Mutations in a minibinder designed against a YlbF family regulator

Target, a YlbF family regulator from Eubacteriales: MSALDKAFEMCIELGKIVAQTEEYKRFKESEYKLLHDEEARSLIENLQVLQMENQKKKLAGLEPTKEEEDKLKDMEKLALQNPLVKVSHYSNTKFHELMKTISSKIKEGITSCEK

Starting minibinder, 64 residues: MTREEKIEEIKEIIAEFRPGGESPDDYLERLSDSQLDVLYELAAEAAEPGNFFKRRLLIAILAS

Predicted complex (target, then binder):
């Protein structure tokens, strides 16, 4: 087994451990609850329509108006008043922070061998 | 290459917040250079942990 094969095997084992963290479990649970609550899902879907409209303008080389950007920000504020959206926002952020930390630790391991 | 580097960075960013998702190679390869630049800016915003809605938008675009 090559050193690369061993490194890949260790990464898979790391992923299994990450899947058992509270950060991952809360992230997945919040996504499930969000998708299965009609009110919360509707808020997210309405928000995504506005987001996609603005993004499509940008992809066409245009810019959303200030009014369009303000409408999107207002919809984000409204969505965050929903408890399931708020929990999903928080748990998603915490899981993302965990993954960034894992990436940082891998880099730390690499640099510890160089100098 | 600049185009190839942007594509790889977008894929790395997605992997950090959605591990195990399908590769978006087909979508990214079809973009013009200017469209890729627009998507790259969104991806850079999505990389910040507090930008939850930007991350959801990026996922929705790549799944379309």
């Amino acid at each position: 087994m090559s050193a690369l094969d061993k490194a890949f095997e260790m990464c898979i084992e790391l992923g299994k451990i990450v899947a058992q963290t509270e950060e991952y479990k809360r992230f997945k649970e919040s996504e499930y609850k969000l998708l299965h609550d009609e009110e919360a899902r509707s808020l997210i879907e309405n928000l995504q329509v506005l987001q996609m409209e603005n993004q499509k303008k940008k992809l066409a080389g245009l810019e959303p108006t200030k009014e369009e950007e303000d409408k999107l920000k207002d919809m984000e504020k409204l969505a965050l008043q929903n408890p399931l959206v708020k929990v999903s926002h928080y748990s998603n952020t915490k899981f993302h922070e965990l993954m960034k930390t894992i990436s940082s630790k891998i880099k730390e391991g690499i640099t510890s061998c160089e100098k | 290459m600049t185009r190839e580097e942007k594509i790889e960075e977008i894929k790395e960013i997605i992997a950090e917040f959605r591990p195990g998702g399908e590769s978006p190679d087909d979508y990214l390869e079809r973009l013009s250079d200017s469209q890729l630049d627009v998507l790259y800016e969104l991806a850079a915003e999505a990389a910040e942990p507090g930008n939850f809605f930007k991350r959801r938008l990026l996922i929705a675009i790549l799944a379309s």

The site lies on the target's helices. From binder helix 4, F53 sits in a largely hydrophobic pocket of target L47, E76, L80 and V85, while F52 lies against target S88, H89 and N92. Binder helix 3 meets target K58 and L59, and binder helix 1 and the loop carrying P49 face the region around target H96 and K100. All structures and binding effects here are computed, so they are plausible estimates rather than measurements. Mutated positions always belong to the binder, and each variant is made from and compared with the incumbent, the best design so far.

1. The first variant changes A to P at position 60, in helix 4, where alanine grazes target Q48 and M52. For this mutation, the predicted binding verdict is strongly unfavorable. No reliable bound arrangement emerges. Proline lacks a backbone amide hydrogen and probably distorts the helix that carries much of the interface.

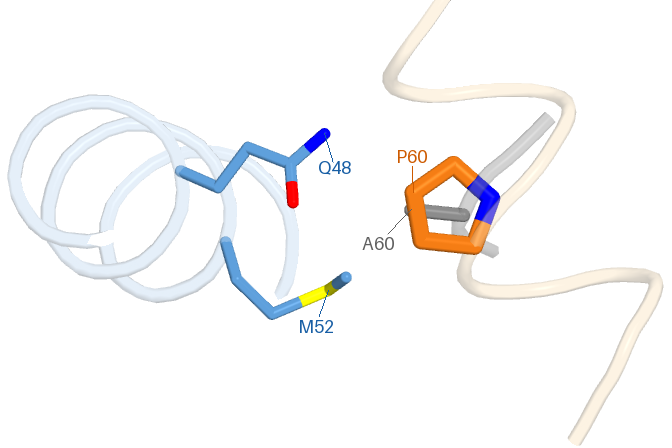
A to P at position 60, laid onto the earlier pose beside target Q48 and M52, with the old side chain gray, the new one orange and target residues blue. Dashes in these pictures mark polar contacts in a single prediction; the text counts only contacts that most of the models share.

2. This variant combines L to V at position 42 with F to M at position 52. L42, in helix 3, brushes target Q55, and F52 rests against target S88, H89 and N92. The computed outcome for engagement of the target is a large loss. The binder has no dependable placement. Losing the flat aromatic ring may be responsible, although the two mutations cannot be separated.

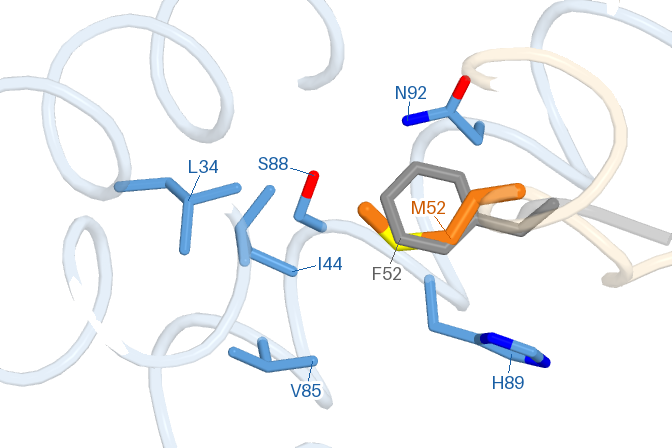
F to M at position 52, among target residues including S88, H89 and N92.

3. P to T at position 49 accompanies A to Y at position 60. Loop residue P49 contacts target H96, E97 and K100 and makes a backbone hydrogen bond to target T93; A60 lightly touches target Q48 and M52. With both mutations, binding is expected to be much poorer. The complex becomes uncertain, perhaps because the loop loses proline's rigidity or tyrosine crowds the interface.

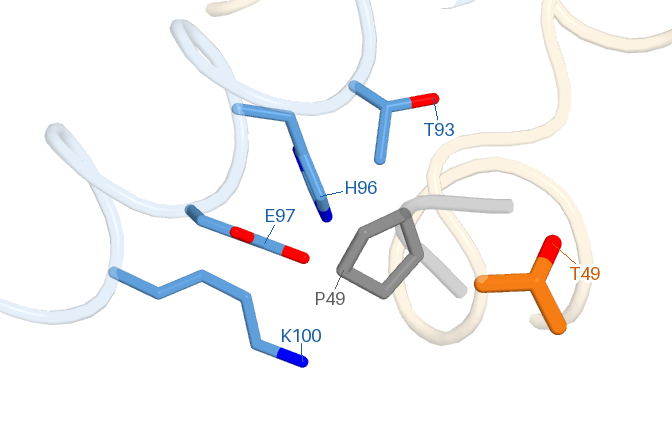
P to T at position 49, with target T93, H96, E97 and K100.

4. F to Q at position 52 comes with A to L at position 60, replacing the ring against target S88, H89 and N92 and the methyl near target Q48 and M52. The pair is predicted to impair binding severely. No trustworthy contacts result. Removal of F52 is shared with variant 2, suggesting a common cause without isolating it.

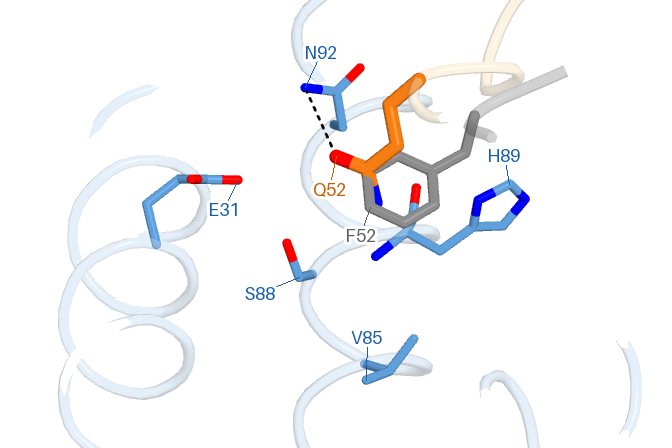
F to Q at position 52, with target E31, V85, S88, H89 and N92.

5. L to M at position 39 alters a helix 3 residue with no consistent target contact. The modelled verdict on binding is favorable. M39 settles against target L59, presumably because its flexible, unbranched side chain reaches a nonpolar surface that leucine misses. This variant becomes the incumbent, and M39 is carried forward.

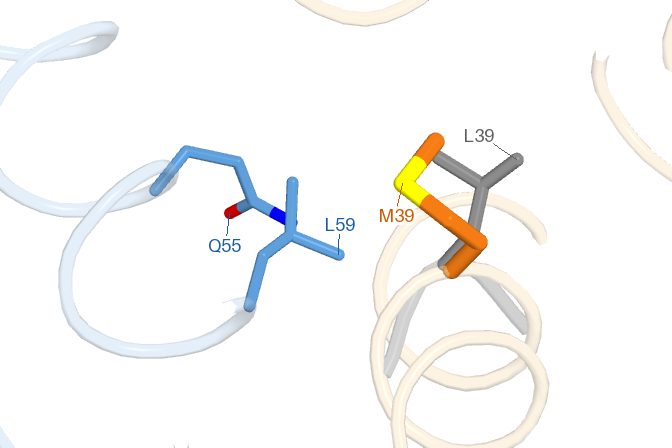
L to M at position 39, with target Q55 and L59.

6. Q to I at position 35 is paired with F to I at position 53. Q35, in helix 3, leans on target L59; F53 occupies the hydrophobic pocket and hydrogen-bonds through its backbone to target Q51. The predicted result for target engagement is a large loss. No convincing complex forms. Isoleucine may be too short to fill the pocket, but position 35 could also contribute.

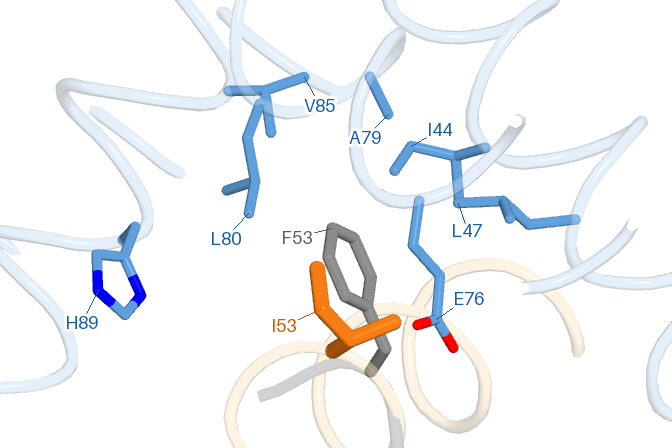
F to I at position 53, among target residues including L47, E76, L80 and V85.

7. This variant has V to S at position 38 and G to A at position 50. V38, in helix 3, contacts target K58 and L59, while loop residue G50 skims target H89 and T93. If both are made, binding is expected to be far poorer. S38 hydrogen-bonds to target Q55, A50 remains marginal, and binder M39 leaves target L59. The polar bond may not repay the lost nonpolar packing.

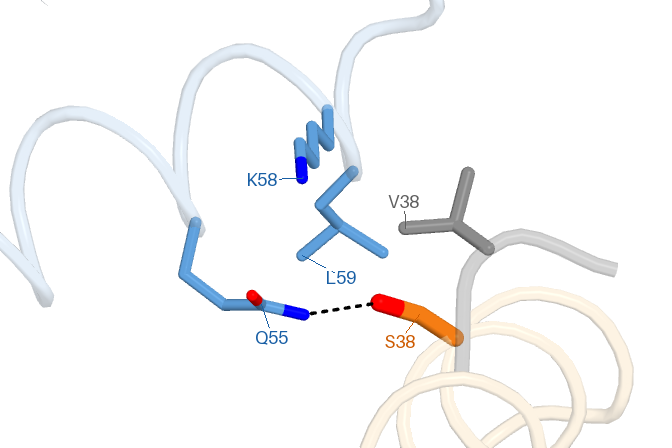
V to S at position 38, with target Q55, K58 and L59.

8. A to R at position 60 lengthens a side chain that only just reaches target Q48. The mutation makes essentially no difference to predicted binding, and the incumbent stays. R60 hydrogen-bonds to target Q48, a gain possibly offset by the cost of ordering and desolvating arginine. The position evidently has room for a long, flexible residue.

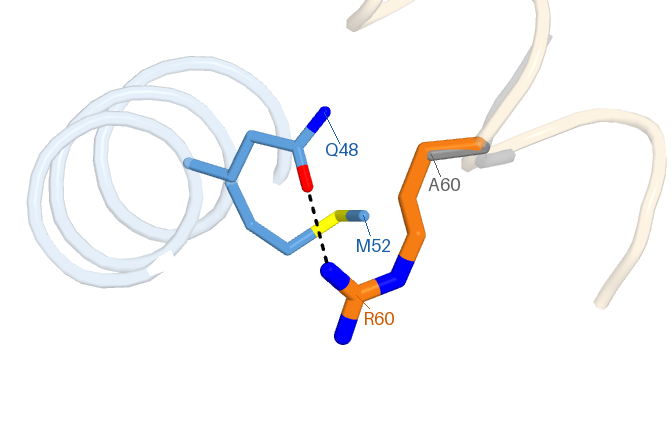
A to R at position 60, with target Q48 and M52.

9. F to Q at position 52 now accompanies K to Y at position 54, both in helix 4. F52 covers target S88, H89 and N92, and K54 sits near the similarly charged target K58. The computed binding verdict is strongly unfavorable. The binder cannot be placed reliably, so any relief of charge repulsion appears insufficient to rescue the pair.

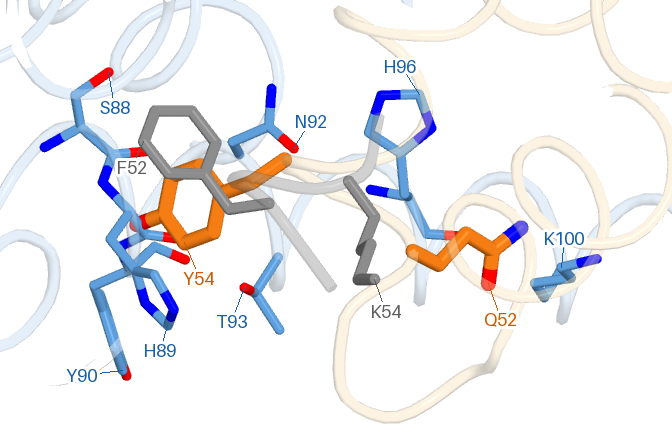
F to Q at position 52 and K to Y at position 54, laid onto the earlier pose near target residues including S88, H89 and N92.

10. F to S at position 52, made alone, removes the ring lying on target S88, H89 and N92. The modelled outcome for engagement is a large loss. No well-defined complex remains. This isolates position 52 and, together with the methionine and glutamine variants, suggests that this fairly polar patch needs a broad aromatic face against it.

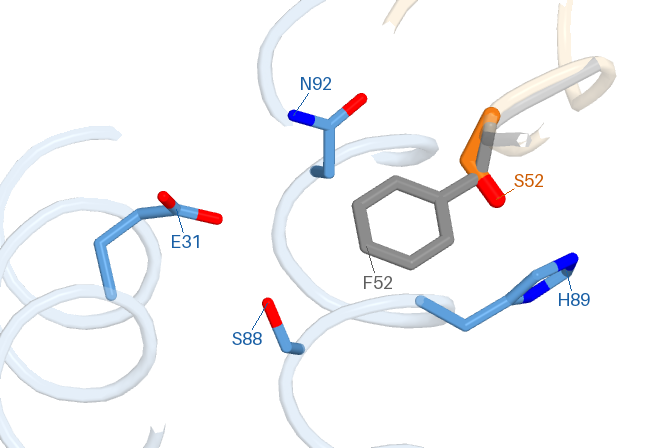
F to S at position 52, laid onto the earlier pose with target E31, S88, H89 and N92.

11. Q to W at position 35 and F to H at position 53 replace the residues touching target L59 and the hydrophobic pocket, respectively. With these mutations, binding is predicted to be much poorer. The binder's position is unresolved. Histidine is smaller and more polar than phenylalanine and may suit the pocket badly, although tryptophan's bulk is another possible cause.

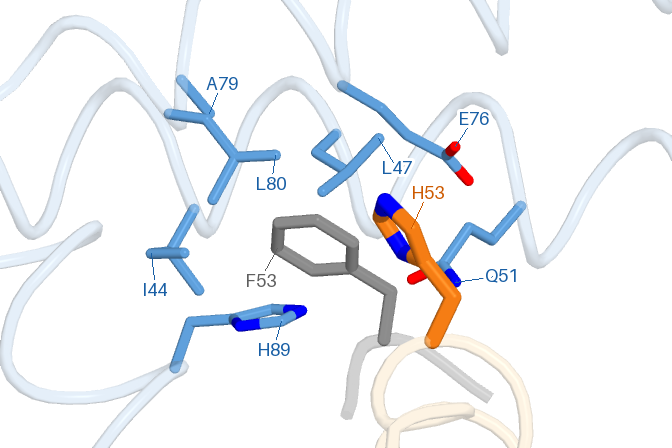
F to H at position 53, laid onto the earlier pose among target residues including L47, Q51, E76 and L80.

12. V to S at position 38 is joined by A to S at position 60. V38 touches target K58 and L59, and A60 grazes target Q48. Together the mutations are expected to impair binding greatly. S38 hydrogen-bonds to target Q55 and keeps target L59, but binder M39 loses that leucine; S60 stays marginal. The resemblance to variant 7 points toward S38, though neither variant tests it alone.

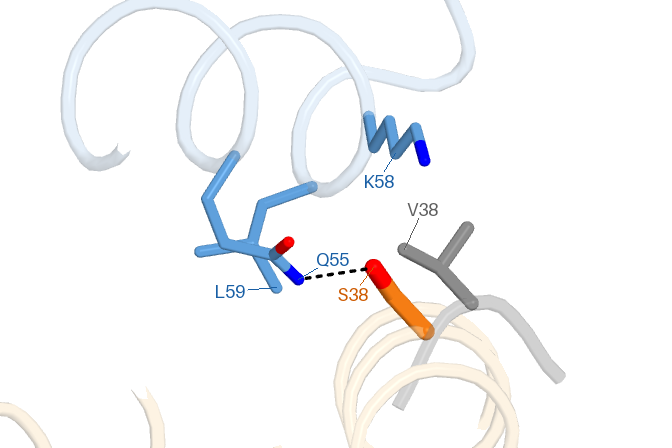
V to S at position 38, beside target Q55, K58 and L59.

13. Q to R at position 35 is combined with L to F at position 57. Q35 contacts target L59, and L57, in helix 4, lies on target Q51 and M52. The predicted verdict is strongly unfavorable. The binder shifts: F57 meets target Q48, R35 brushes target M52, and V38 trades target K58 for M52, Q55 and K56. Binder E16 loses its salt bridge to target K100, and M39 loses target L59. Either larger side chain could force the displacement.

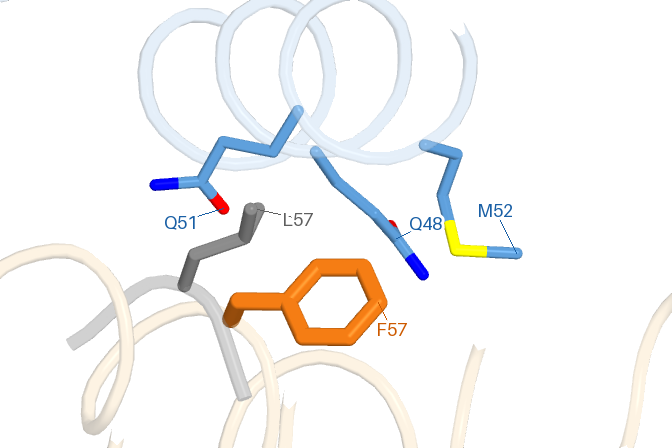
L to F at position 57, with the old binder laid onto the new pose beside target Q48, Q51 and M52.

14. L to Q at position 42 puts an amide where leucine lightly touches target Q55. The computed outcome for engagement is a loss. Q42 hydrogen-bonds to target Q55, and binder E16 and F53 gain contacts with target M99 and A79, respectively. However, the salt bridge to target K100 and the M39 contact with target L59 disappear, which plausibly outweighs those gains.

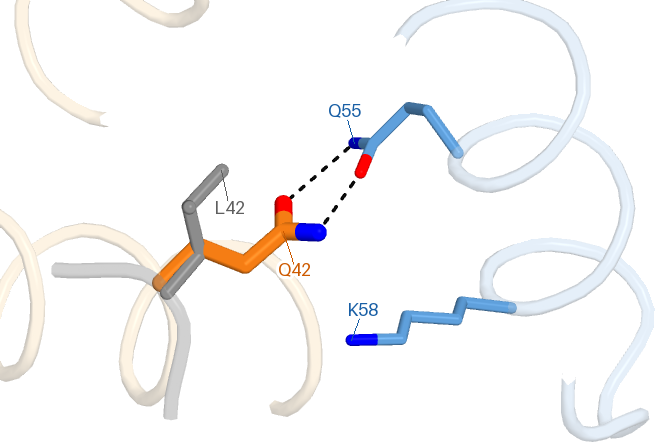
L to Q at position 42, with target Q55 and K58.

15. F to Y at position 17 accompanies G to V at position 50. F17, in helix 1, rests on target H96, and G50 skims target H89 and T93. If both are made, binding is expected to be poorer. Y17 retains target H96, V50 gains a backbone hydrogen bond to target H89, and binder K54 is no longer close to target K58. These contacts do not explain the decline.

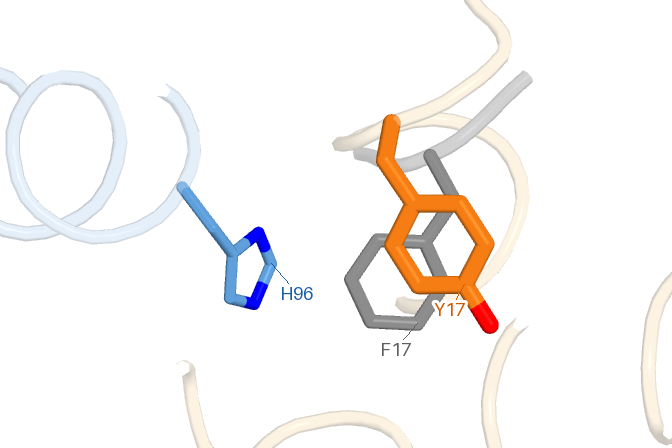
F to Y at position 17, with target H96.

16. V to L at position 38 enlarges the residue against target K58 and L59. The mutation is predicted to impair binding severely. L38 keeps both partners, yet binder M39 loses target L59. Since both serine variants also lose that contact, valine's compact, branched shape may be what lets M39 pack alongside it.

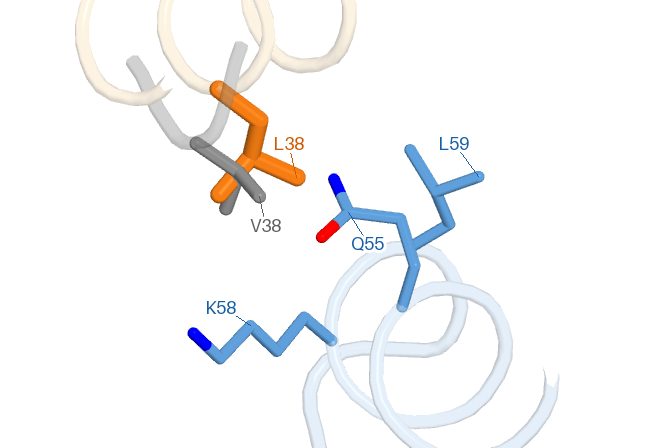
V to L at position 38, with target Q55, K58 and L59.

17. A to S at position 47 comes with I to V at position 61. A47, in helix 3, makes a backbone hydrogen bond to target K100, and I61, in helix 4, touches target M52. The modelled binding verdict is favorable. S47 adds a side-chain hydrogen bond to target K100, while V61 retains target M52. Binder R55 gains a hydrogen bond to target H96 as P49 leaves that residue, and binder A60 closes onto target Q48. The new hydroxyl or a closer fit of the trimmed helix could account for the gain. Both mutations pass into the new incumbent.

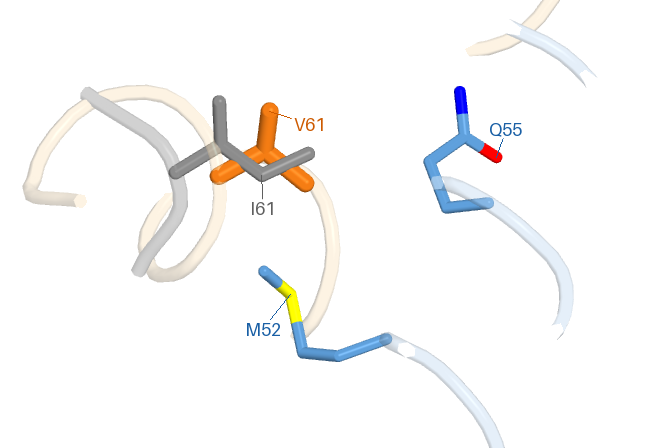
I to V at position 61, with target M52 and Q55.

18. L to E at position 57 introduces a charge where leucine now contacts target Q51, M52 and Q55. The predicted outcome for engagement is a loss. E57 keeps only target Q51, and binder R55 loses its hydrogen bond to target H96, although binder E16 gains packing around target K100. A carboxylate is probably a poor partner for the nonpolar target M52.

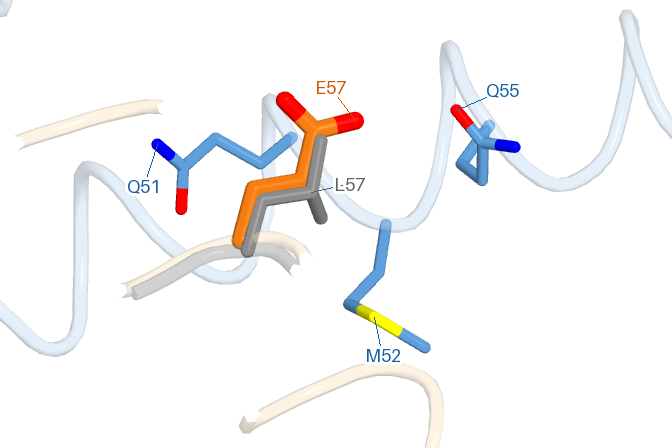
L to E at position 57, with target Q51, M52 and Q55.

19. G to E at position 50 adds a side chain to the loop where it brushes target H89 and T93. With this mutation, binding is expected to be comparable, and the incumbent stays. E50 forms a backbone hydrogen bond to target H89, and binder P49 regains target H96. The same bond appears in variant 15, so it seems to add little.

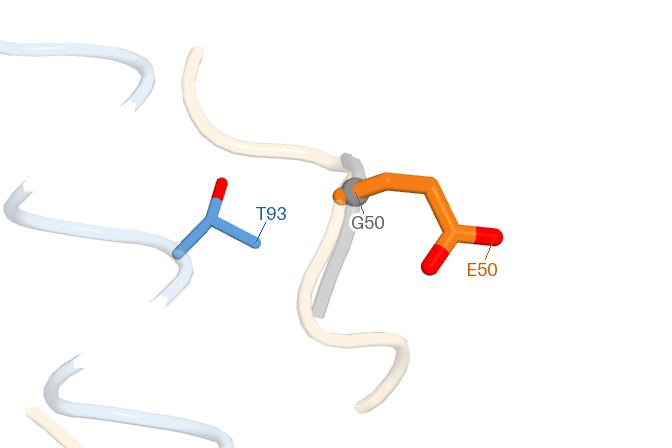
G to E at position 50, with target T93.

The best design is variant 17, predicted to bind far better than the start. It carries L to M at position 39, A to S at position 47 and I to V at position 61.

Final sequence: MTREEKIEEIKEIIAEFRPGGESPDDYLERLSDSQLDVMYELAAEASEPGNFFKRRLLIAVLAS

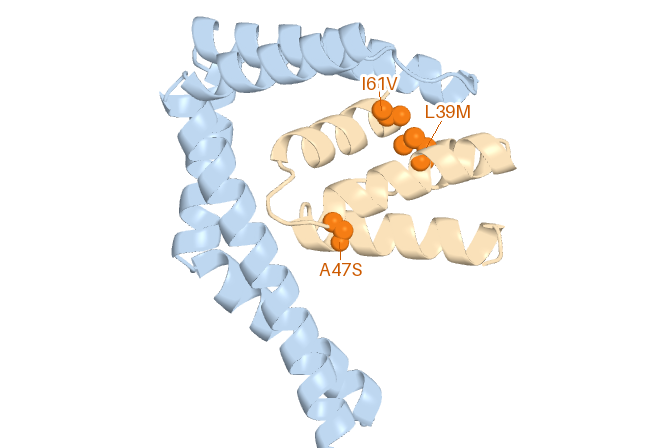
The final complex, with the target pale blue, the binder pale orange and side chains that differ from the start as orange spheres.

The predictions favor an intact binder helix 4 with phenylalanine at position 52 against target S88, H89 and N92. Phenylalanine also appears preferred at position 53, in the hydrophobic pocket, although it is only ever changed together with Q35. Nonpolar L57 and V61 cover target M52, while binder R55 hydrogen-bonds to target N92 and H96 and binder R56 forms a salt bridge with target E31. Around target L59, the favored arrangement is a compact V38 beside a flexible M39. Target K100 takes an acidic partner in binder E16, hydrogen bonds from S47 and packing from P49.

The predictions argue against proline at position 60, removal of the ring at 52, a larger or polar residue at 38, and a negative charge at 57. Positions 50 and 60 accept glutamate and arginine, respectively, without predicted benefit. New hydrogen bonds to target Q55 are best avoided when they come at the expense of packing on target L59.